# Editing an antibody against a thioredoxin family protein

Our target was a thioredoxin family protein from Pseudomonadota. The site centred on a loop running from E69 to P74, flanked by helices carrying T34 and R66 and by an acidic loop carrying E89 and E91.

Before following those positions, it helps to see the whole construct.

Target sequence: MLCFNSLAESDFHHELAASTGPVLVMFGAPGCGTCRKVEKLLPQAVAGLVTGLYKVDVQQSMGLARAYEVFHLPALFLFVDGRYHAAIESEVTAVKMQQALEQALAAPPQDEP

Starting antibody Fv: VH: EVQLQQSGAELVKPGASVKLSCTASGFSITEVFLHWVKQRPEKGLEWIGRILASLGRTKYDPKFQDKATITADTSSNTAYLQLSSLTSEDTAVYYCAGYELSFKVYWGQGTTLTVSS VL: DIQMTQSPASLSASVGETVTITCRASGNIAYRLAWYQQKQGKSPQLLVYNADELADGVPSRFSGSGSGTQYSLKINSLQPEDFGSYYCQHVSLIKDTFGGGTKLEIK

Here is the predicted structure of the unmutated complex.
């Protein structure tokens, strides 16, 4: 079962650069109700679709949230082999996440914000 | 305490340009994404674009790409909306809005722009 | 681009009634929808974010719902201060899109 690994400004780039395959990074906050719902649902919804899950608490890493132009929570970003690939805006169900990830992976990487 | 204060009403002629301002007090403009919104009397709200002042990065609705320029001056805590080649279709109230990550949205009071011969 | 179709365009209701305003998106927006209230002569104010989360200070008689392409704002037990215009907004990393608005008149 996938588990979230926390990232902060100090280790974000290093940890992601070491990752392989498709991974998802969630930006959220403890006081965000939707963020808590997504955090509970995402591991099961993307099981077998990604090799890792990461979360960034924007209250602890506001500079990082600004760098990725995060202004609405939660925000999901797909990284592939340590490189930014796409922003993912999908309902968190197995079917919808599979469709969104397949579509994103079939397209070229987006420009990193 | 927390406030976005917009510049006063403008009456301008077609073909001119105008620069509207939006000044934050009680917070730094670098703490929000600052958005500009147009409202014509019968057309509702239209999103123009936004700026992330800390990095100077902007995004626009394509229909405003050649009409609007959004800038910010962090030293004066002020964002600007410049509108060019004004026509009667630009007559509207223009709002600035600051979106905070904690799901708070701060709105300015609006600036009325009238484009008339 | 995602287009937002809001209905009805206008609505009259009595104090104490329950009303529902709808927004239909031209494509799946995955809960990324906000609702705003704008009283005449005033700036908009946020009511709901993420489709169903109430903003701070918003009375519990307001509720949002929906998924996929169809979303609703429900106002239970309508009060005199609820008249005004209501707008839905699709919020995305690329751009924001407002619905056409609903004017709510209280009788």
């Amino acid at each position: 079962m996938l588990c979230f690994n926390s990232l902060a400004e100090s280790d974000f780039h290093h940890e992601l650069a070491a990752s392989t395959g498709p991974v998802l990074v969630m930006f959220g906050a403890p006081g965000c109700g939707t963020c808590r719902k997504v955090e509970k649902l995402l591991p099961q919804a993307v099981a077998g679709l990604v090799t890792g899950l990461y979360k960034v608490d924007v209250q602890q890493s506001m500079g990082l949230a600004r760098a990725y132009e995060v202004f609405h929570l939660p925000a999901l970003f797909l990284f592939v082999d340590g490189r930014y690939h796409a922003a993912i805006e999908s309902e968190v169900t197995a079917v919808k996440m599979q469709q969104a990830l397949e579509q994103a992976l079939a397209a070229p990487p987006q420009d990193e914000p | 305490e927390v406030q976005l204060q917009q510049s006063g009403a403008e009456l301008v002629k077609p073909g001119a340009s105008v620069k509207l301002s939006c000044t934050a007090s009680g917070f730094s403009i670098t703490e929000v994404f600052l958005h500009w919104v147009k409202q014509r009397p019968e057309k509702g709200l239209e999103w123009i674009g936004r700026i992330l002042a800390s990095l100077g990065r902007t995004k626009y609705d394509p229909k405003f790409q050649d009409k609007a320029t959004i800038t910010a001056d962090t030293s004066s805590n002020t964002a600007y909306l410049q509108l060019s080649s004004l026509t009667s279709e630009d007559t509207a109230v223009y709002y600035c809005a600051g979106y905070e990550l904690s799901f708070k949205v701060y709105w300015g009071q609006g600036t009325t722009l009238t484009v008339s011969s | 681009d995602i287009q937002m179709t809001q209905s009805p365009a206008s609505l009259s209701a009595s104090v104490g009634e329950t009303v529902t305003i709808t927004c239909r998106a031209s494509g799946n927006i995955a809960y990324r929808l906000a609702w705003y209230q704008q009283k005449q002569g005033k700036s908009p104010q946020l009511l709901v974010y993420n489709a169903d989360e109430l903003a701070d200070g918003v009375p519990s008689r307001f509720s949002g719902s929906g998924s996929g392409t169809q979303y609703s704002l429900k106002i239970n037990s309508l009060q005199p201060e609820d008249f005004g215009s209501y707008y839905c907004q699709h919020v995305s990393l690329i751009k924001d899109t407002f619905g056409g608005g609903t004017k709510l008149e209280i009788k």

H: and L: mark the binder's heavy and light chains, each numbered sequentially, and residues without a prefix are the target's. Every structure and binding outcome here was computed, and none was measured. Each mutant was built on, and compared with, the best design so far, which we'll call the template.

## 1. H:F33Y and L:I94K

H:F33, in CDR-H1, lay against E69, V70 and F71, while L:I94 had no lasting contact. In the prediction, H:F33Y with L:I94K made the binder more potent, and this became the template.

The tyrosine stayed against V70 and F71 and added a hydrogen bond to the V70 backbone, although H:R50 lost its salt bridge to E69. L:K94 stayed clear of the target, so the new hydroxyl was the likelier contributor, but neither edit was tested alone.

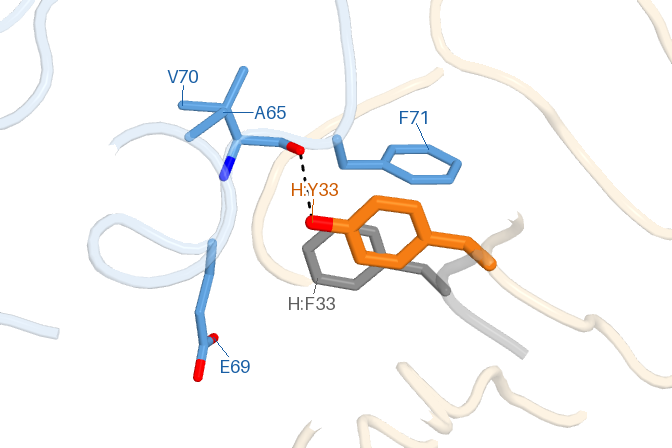
H:F33Y beside E69, V70 and F71, with the old side chain gray, the new one orange and target residues blue. These views use one predicted model apiece and draw its polar contacts as dashes; only those that persist from model to model count as bonds in the text.

## 2. H:F103N and L:L93Y

H:F103, in CDR-H3, rested on C32 and L73, and L:L93, in CDR-L3, only grazed E89. Applied together, H:F103N and L:L93Y were predicted to be detrimental to binding.

The tyrosine reached F71, F77, A87 and E89, but the asparagine found no steady partner. Losing an aromatic cover for hydrophobic side chains may have outweighed the gain.

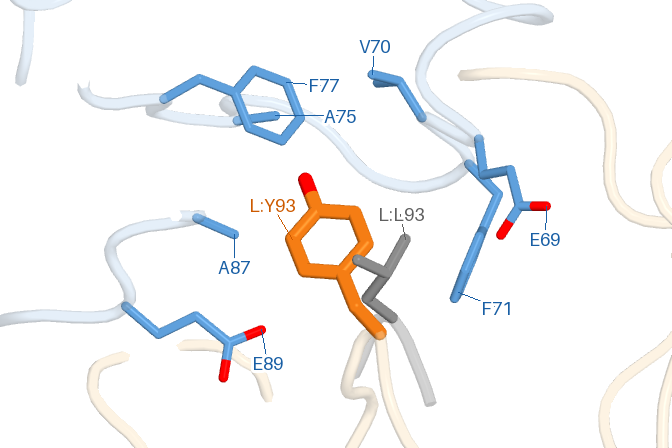
L:L93Y with F71, F77, A87 and E89.

## 3. H:R57L and L:R32K

H:R57, in CDR-H2, formed a salt bridge with E69. L:R32, in CDR-L1, formed one with E89 and touched H72. The H:R57L, L:R32K mutant was one to drop, with far worse predicted binding.

The complex could not be modelled reliably. Leucine cannot pair with a carboxylate and lysine offers fewer hydrogen bonds than arginine, so either edit could have hurt.

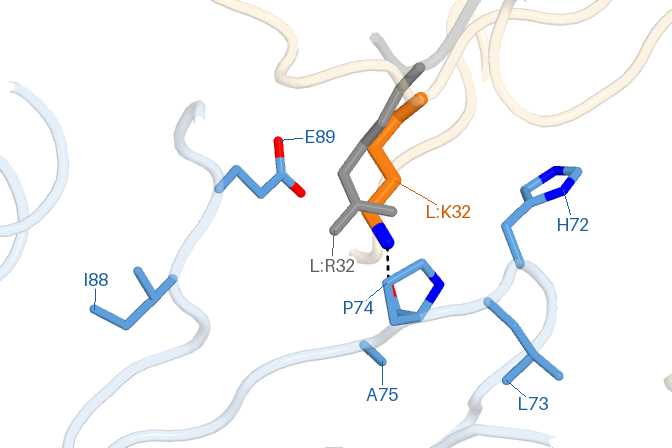
L:R32K near H72, P74 and E89.

## 4. H:L101A and L:L93Y

H:L101, in CDR-H3, sat among V58, V70, F71, H72 and L73, while L:L93 brushed E89. Judged against the template, the computed effect of H:L101A with L:L93Y was a reduction in binding.

Alanine hardly reached its neighbours, and H:F103 lost C32. The tyrosine met A87 and hydrogen-bonded to Q110, and H:R50 regained its salt bridge, but these apparently could not make up for an underfilled hydrophobic patch.

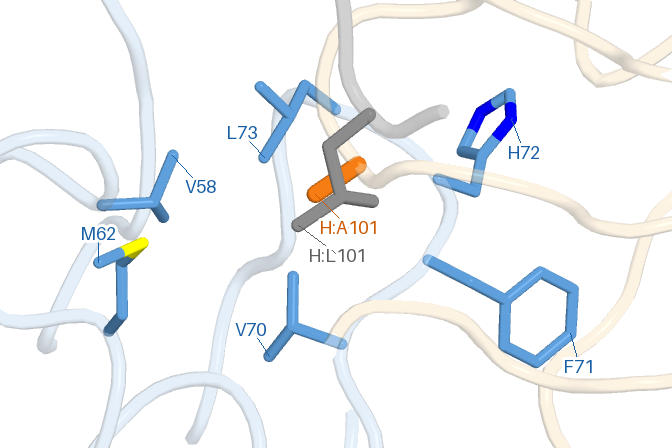
H:L101A among V58, V70, F71 and L73.

## 5. H:R50H and H:R57L

In CDR-H2, H:R50 leaned on F71 and H:R57 paired with E69. With H:R50H and H:R57L, the modelled interaction lost a great deal of strength.

No dependable pose emerged. Removing both arginines probably left acidic E69 without a countercharge.

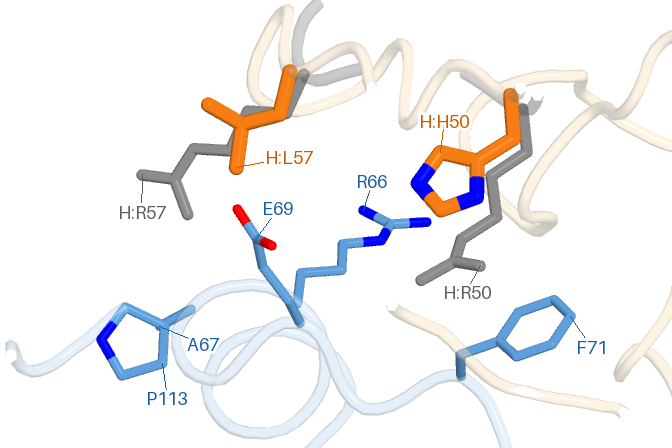
H:R50H and H:R57L near E69 and F71, with the mutant laid onto the earlier design's pose.

## 6. H:L101S and L:L93I

Again H:L101 filled the patch between V58 and L73, and L:L93 skimmed E89. Introducing H:L101S and L:L93I was predicted to lower binding sharply.

The binder's placement was too uncertain to read contacts. A small, polar serine would suit that greasy patch poorly, though the isoleucine may have shared the blame.

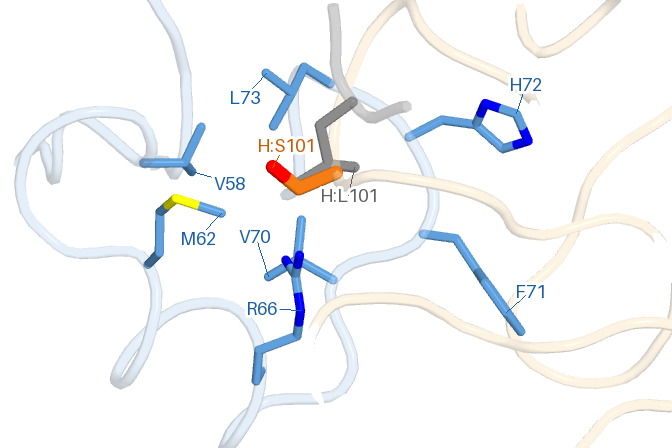
H:L101S near V58, V70, F71 and L73.

## 7. H:L52N and H:L55F

Back in CDR-H2, H:L52 lay against R66, which H:L55 just brushed. H:L52N with H:L55F rendered the binder more potent in the model, and both were carried forward.

The asparagine hydrogen-bonded to E69 and the R66 backbone, while the phenylalanine covered R66 and A67. H:R57 gained a bond to the A67 backbone, although L:R32 lost its salt bridge. An amide for the polar groups and a ring for the helix surface plausibly complemented each other.

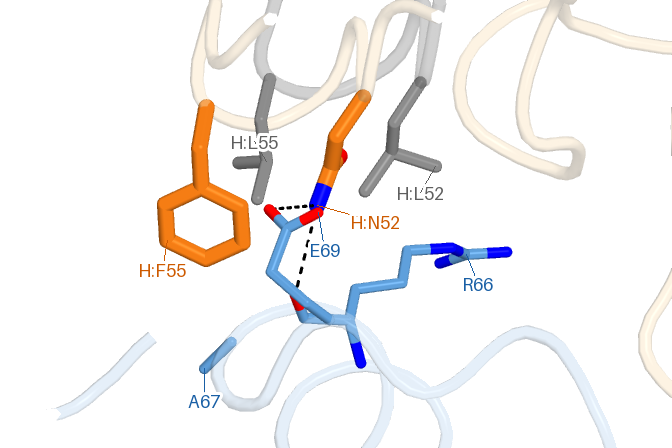
H:L52N and H:L55F beside R66, A67 and E69.

## 8. H:R50M and H:L101Y

H:R50 touched F71, and H:L101 touched V58, M62, V70, F71 and L73. On this template, H:R50M with H:L101Y was predicted to be strongly detrimental.

The tyrosine reached A65 and R66 and bonded to the V58 backbone, but methionine made no stable contact, and H:N52 lost its hydrogen bonds. Either the bulkier ring or the missing arginine may have unsettled CDR-H2.

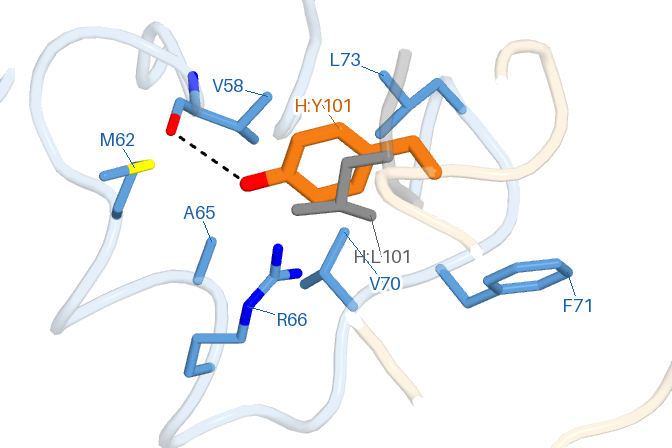
H:L101Y among V58, A65, R66, V70 and F71.

## 9. H:H35E and L:S92E

H:H35 lightly touched F71, and L:S92 lightly touched F71 and E89. The H:H35E, L:S92E mutant was set aside, being predicted to bind worse.

Neither glutamate found a firm partner, and the pose shifted. CDR-H1 gained bonds to R66, but H:R50 left F71 and H:N52 left E69. Extra negative charge was probably unwelcome in a site containing E69 and E89.

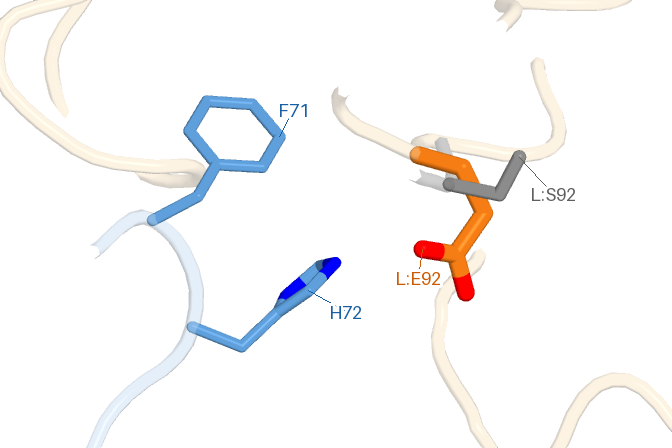
L:S92E near F71 and H72, with the old binder laid onto the new pose.

## 10. H:R50W and H:F55Y

H:R50 rested against F71, and H:F55 against R66 and A67. The predicted effect of H:R50W with H:F55Y was a large reduction in binding.

Both new rings kept those partners, yet H:Y33 lost V70 and H:N52 lost its bond to E69. Perhaps tryptophan crowded its neighbours, but the two edits could not be separated.

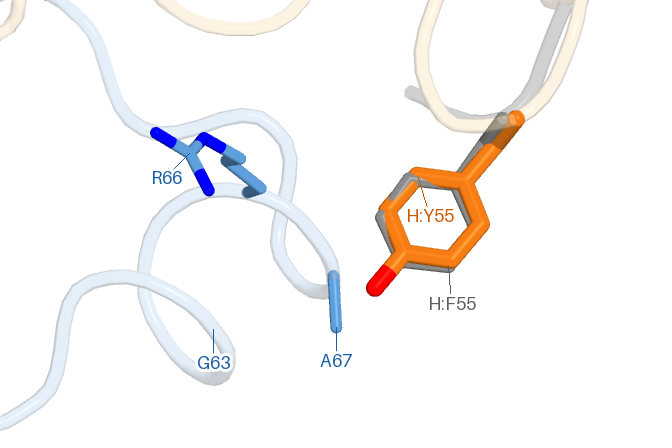
H:F55Y beside G63, R66 and A67.

## 11. L:L93Y

Here L:L93 made only glancing contact with E69, F71, F77, A87 and E89. With L:L93Y alone, the computed interaction gained strength, giving us a new template.

The ring settled against F71, F77, A87 and E89, and its backbone bonded to E89. L:R32 recovered its salt bridge, and L:S92 also bonded to E89. Tyrosine seemed to fill space that leucine had left open, which suggests that its partner edits caused the losses in mutants 2 and 4, albeit on an earlier template.

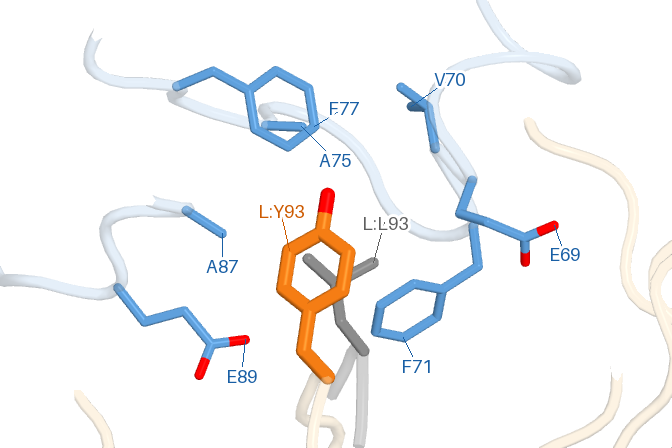
L:L93Y with F71, F77, A87 and E89.

## 12. H:R57I

H:R57 now bridged to E69 and hydrogen-bonded to the backbones of A67 and P113. Introducing H:R57I was expected, from the model, to lower binding greatly.

Isoleucine still touched E69 but made none of those bonds. This single edit suggested that the position needed arginine's charge and hydrogen-bond donors.

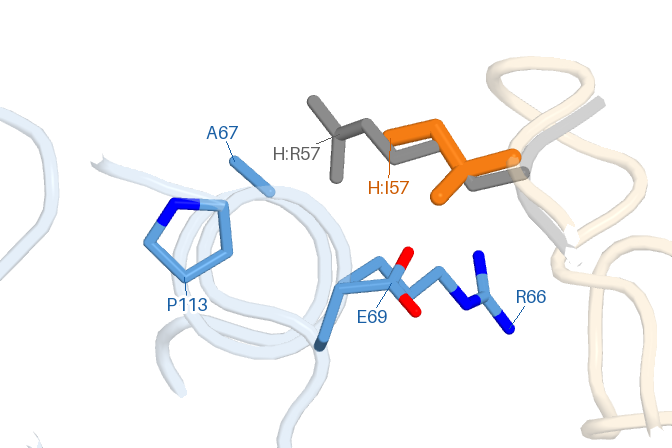
H:R57I near A67, E69 and P113.

## 13. H:R57K and L:E53Q

H:R57 held A67, E69 and P113, while L:E53, in CDR-L2, hydrogen-bonded to G33 and T34. H:R57K with L:E53Q left the binder far less potent in the prediction.

Lysine kept the P113 bond but lost the A67 bond and the salt bridge. Glutamine scarcely reached T34, and L:Y93 lost F71. Both edits look conservative, yet these bonds may have required arginine's branched tip and glutamate's carboxylate.

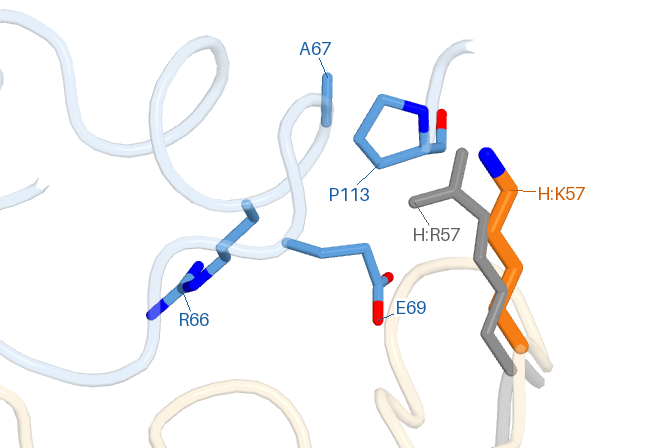
H:R57K near A67, E69 and P113.

## 14. H:F55Q

H:F55 covered R66 and A67. Applied to this binder, H:F55Q was predicted to be detrimental.

Glutamine retained R66 but lost A67, suggesting that a broad ring covered this helix better than a flexible polar chain.

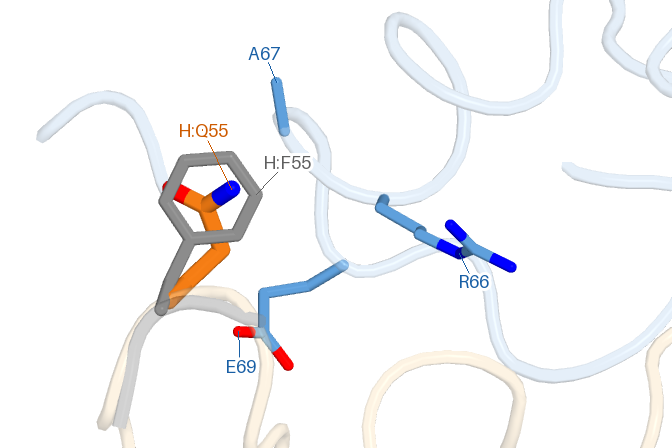
H:F55Q beside R66 and A67.

## 15. L:N50D

L:N50, in CDR-L2, hydrogen-bonded to T34, H72 and the L73 backbone. The L:N50D mutant was dropped, as its computed binding was far worse.

Aspartate kept only T34, while L:E53 lost its G33 bond and H:L101 lost V58. The shape had hardly changed, so the likely cause was trading a hydrogen-bond donor for a negative charge.

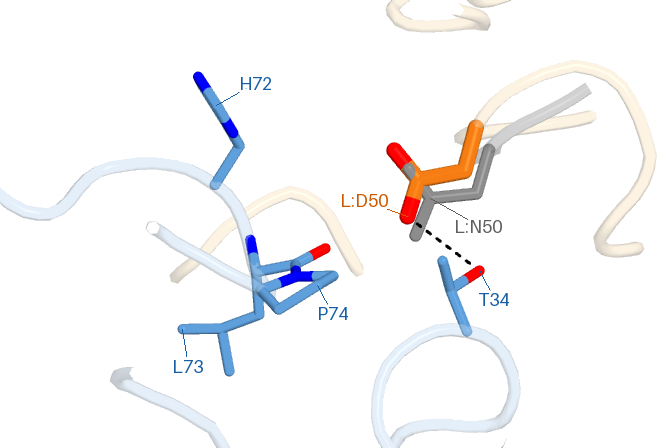
L:N50D near T34, H72 and L73.

## 16. L:V91I

L:V91, in CDR-L3, lay against F71 and H72. The predicted effect of L:V91I was about neutral, so the template stood.

Isoleucine touched the same residues, its extra carbon apparently tolerated without adding anything.

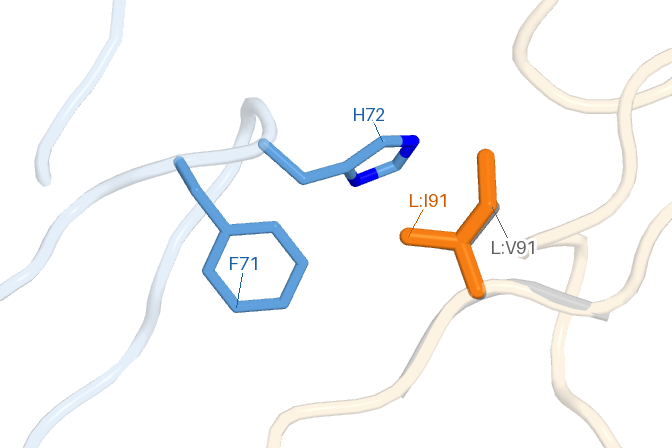
L:V91I beside F71 and H72.

## 17. H:Y33W and L:N50S

H:Y33 lay along E69, V70 and F71, bonding to the V70 backbone, and L:N50 linked T34, H72 and L73. With H:Y33W and L:N50S, the modelled interaction lost strength against the template.

Tryptophan reached R66 and traded the V70 bond for one to E69. Serine kept bonds to T34 and L73 but lost H72, and nearby H:L101, L:E53 and L:Y93 each lost a contact. Either edit may have loosened the fit around the central loop.

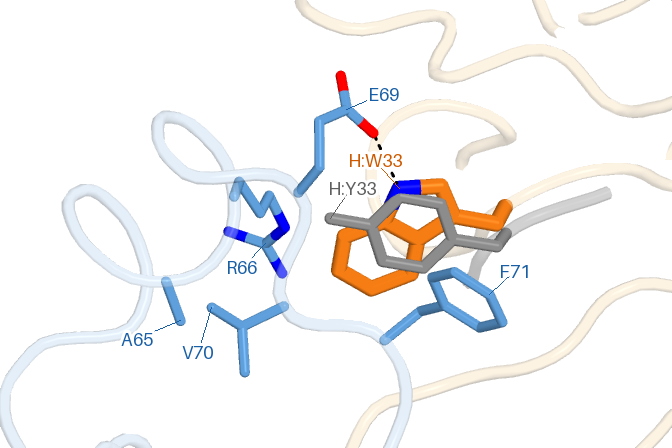
H:Y33W near R66, E69, V70 and F71.

## What this target wants

The best design was mutant 11, carrying H:F33Y, H:L52N, H:L55F, L:L93Y and L:I94K. It was predicted to bind far better than the start, with moderate confidence in the modelled interface.

Final antibody Fv: VH: EVQLQQSGAELVKPGASVKLSCTASGFSITEVYLHWVKQRPEKGLEWIGRINASFGRTKYDPKFQDKATITADTSSNTAYLQLSSLTSEDTAVYYCAGYELSFKVYWGQGTTLTVSS VL: DIQMTQSPASLSASVGETVTITCRASGNIAYRLAWYQQKQGKSPQLLVYNADELADGVPSRFSGSGSGTQYSLKINSLQPEDFGSYYCQHVSYKKDTFGGGTKLEIK

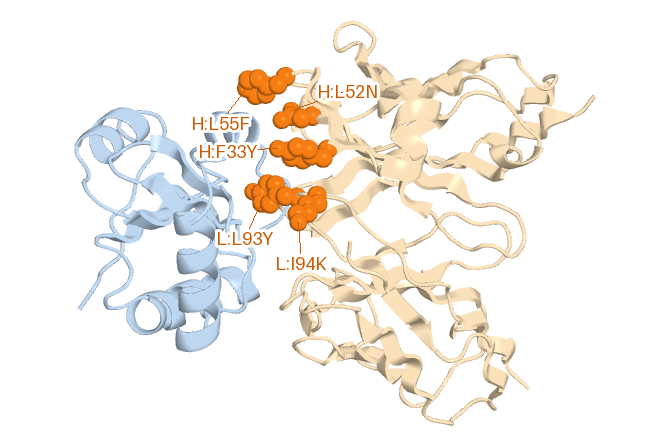
The final complex, with the target pale blue, the binder pale orange and side chains that differ from the start as orange spheres.

The predictions favored a hydrophobic centre ringed by well-matched polar groups. Single edits gave the clearest evidence: arginine at H:57 for E69, asparagine at L:50 for T34, H72 and L73, phenylalanine at H:55 over R66 and A67, and tyrosine at L:93 against F71, F77 and A87. Valine or isoleucine served at L:91.

Paired edits pointed, less firmly, to leucine at H:101 and phenylalanine at H:103 for the hydrophobic surface around L73. They also favored tyrosine at H:33 for the V70 backbone, asparagine at H:52 for R66 and E69, glutamate at L:53 for G33 and T34, and arginines at H:50 and L:32, beside F71 and E89 respectively.

The predictions argued against small or polar replacements in CDR-H3, new acidic groups near the central loop, and added bulk that cost neighbouring hydrogen bonds. They also warned against assuming that a similar-looking side chain would preserve a polar network.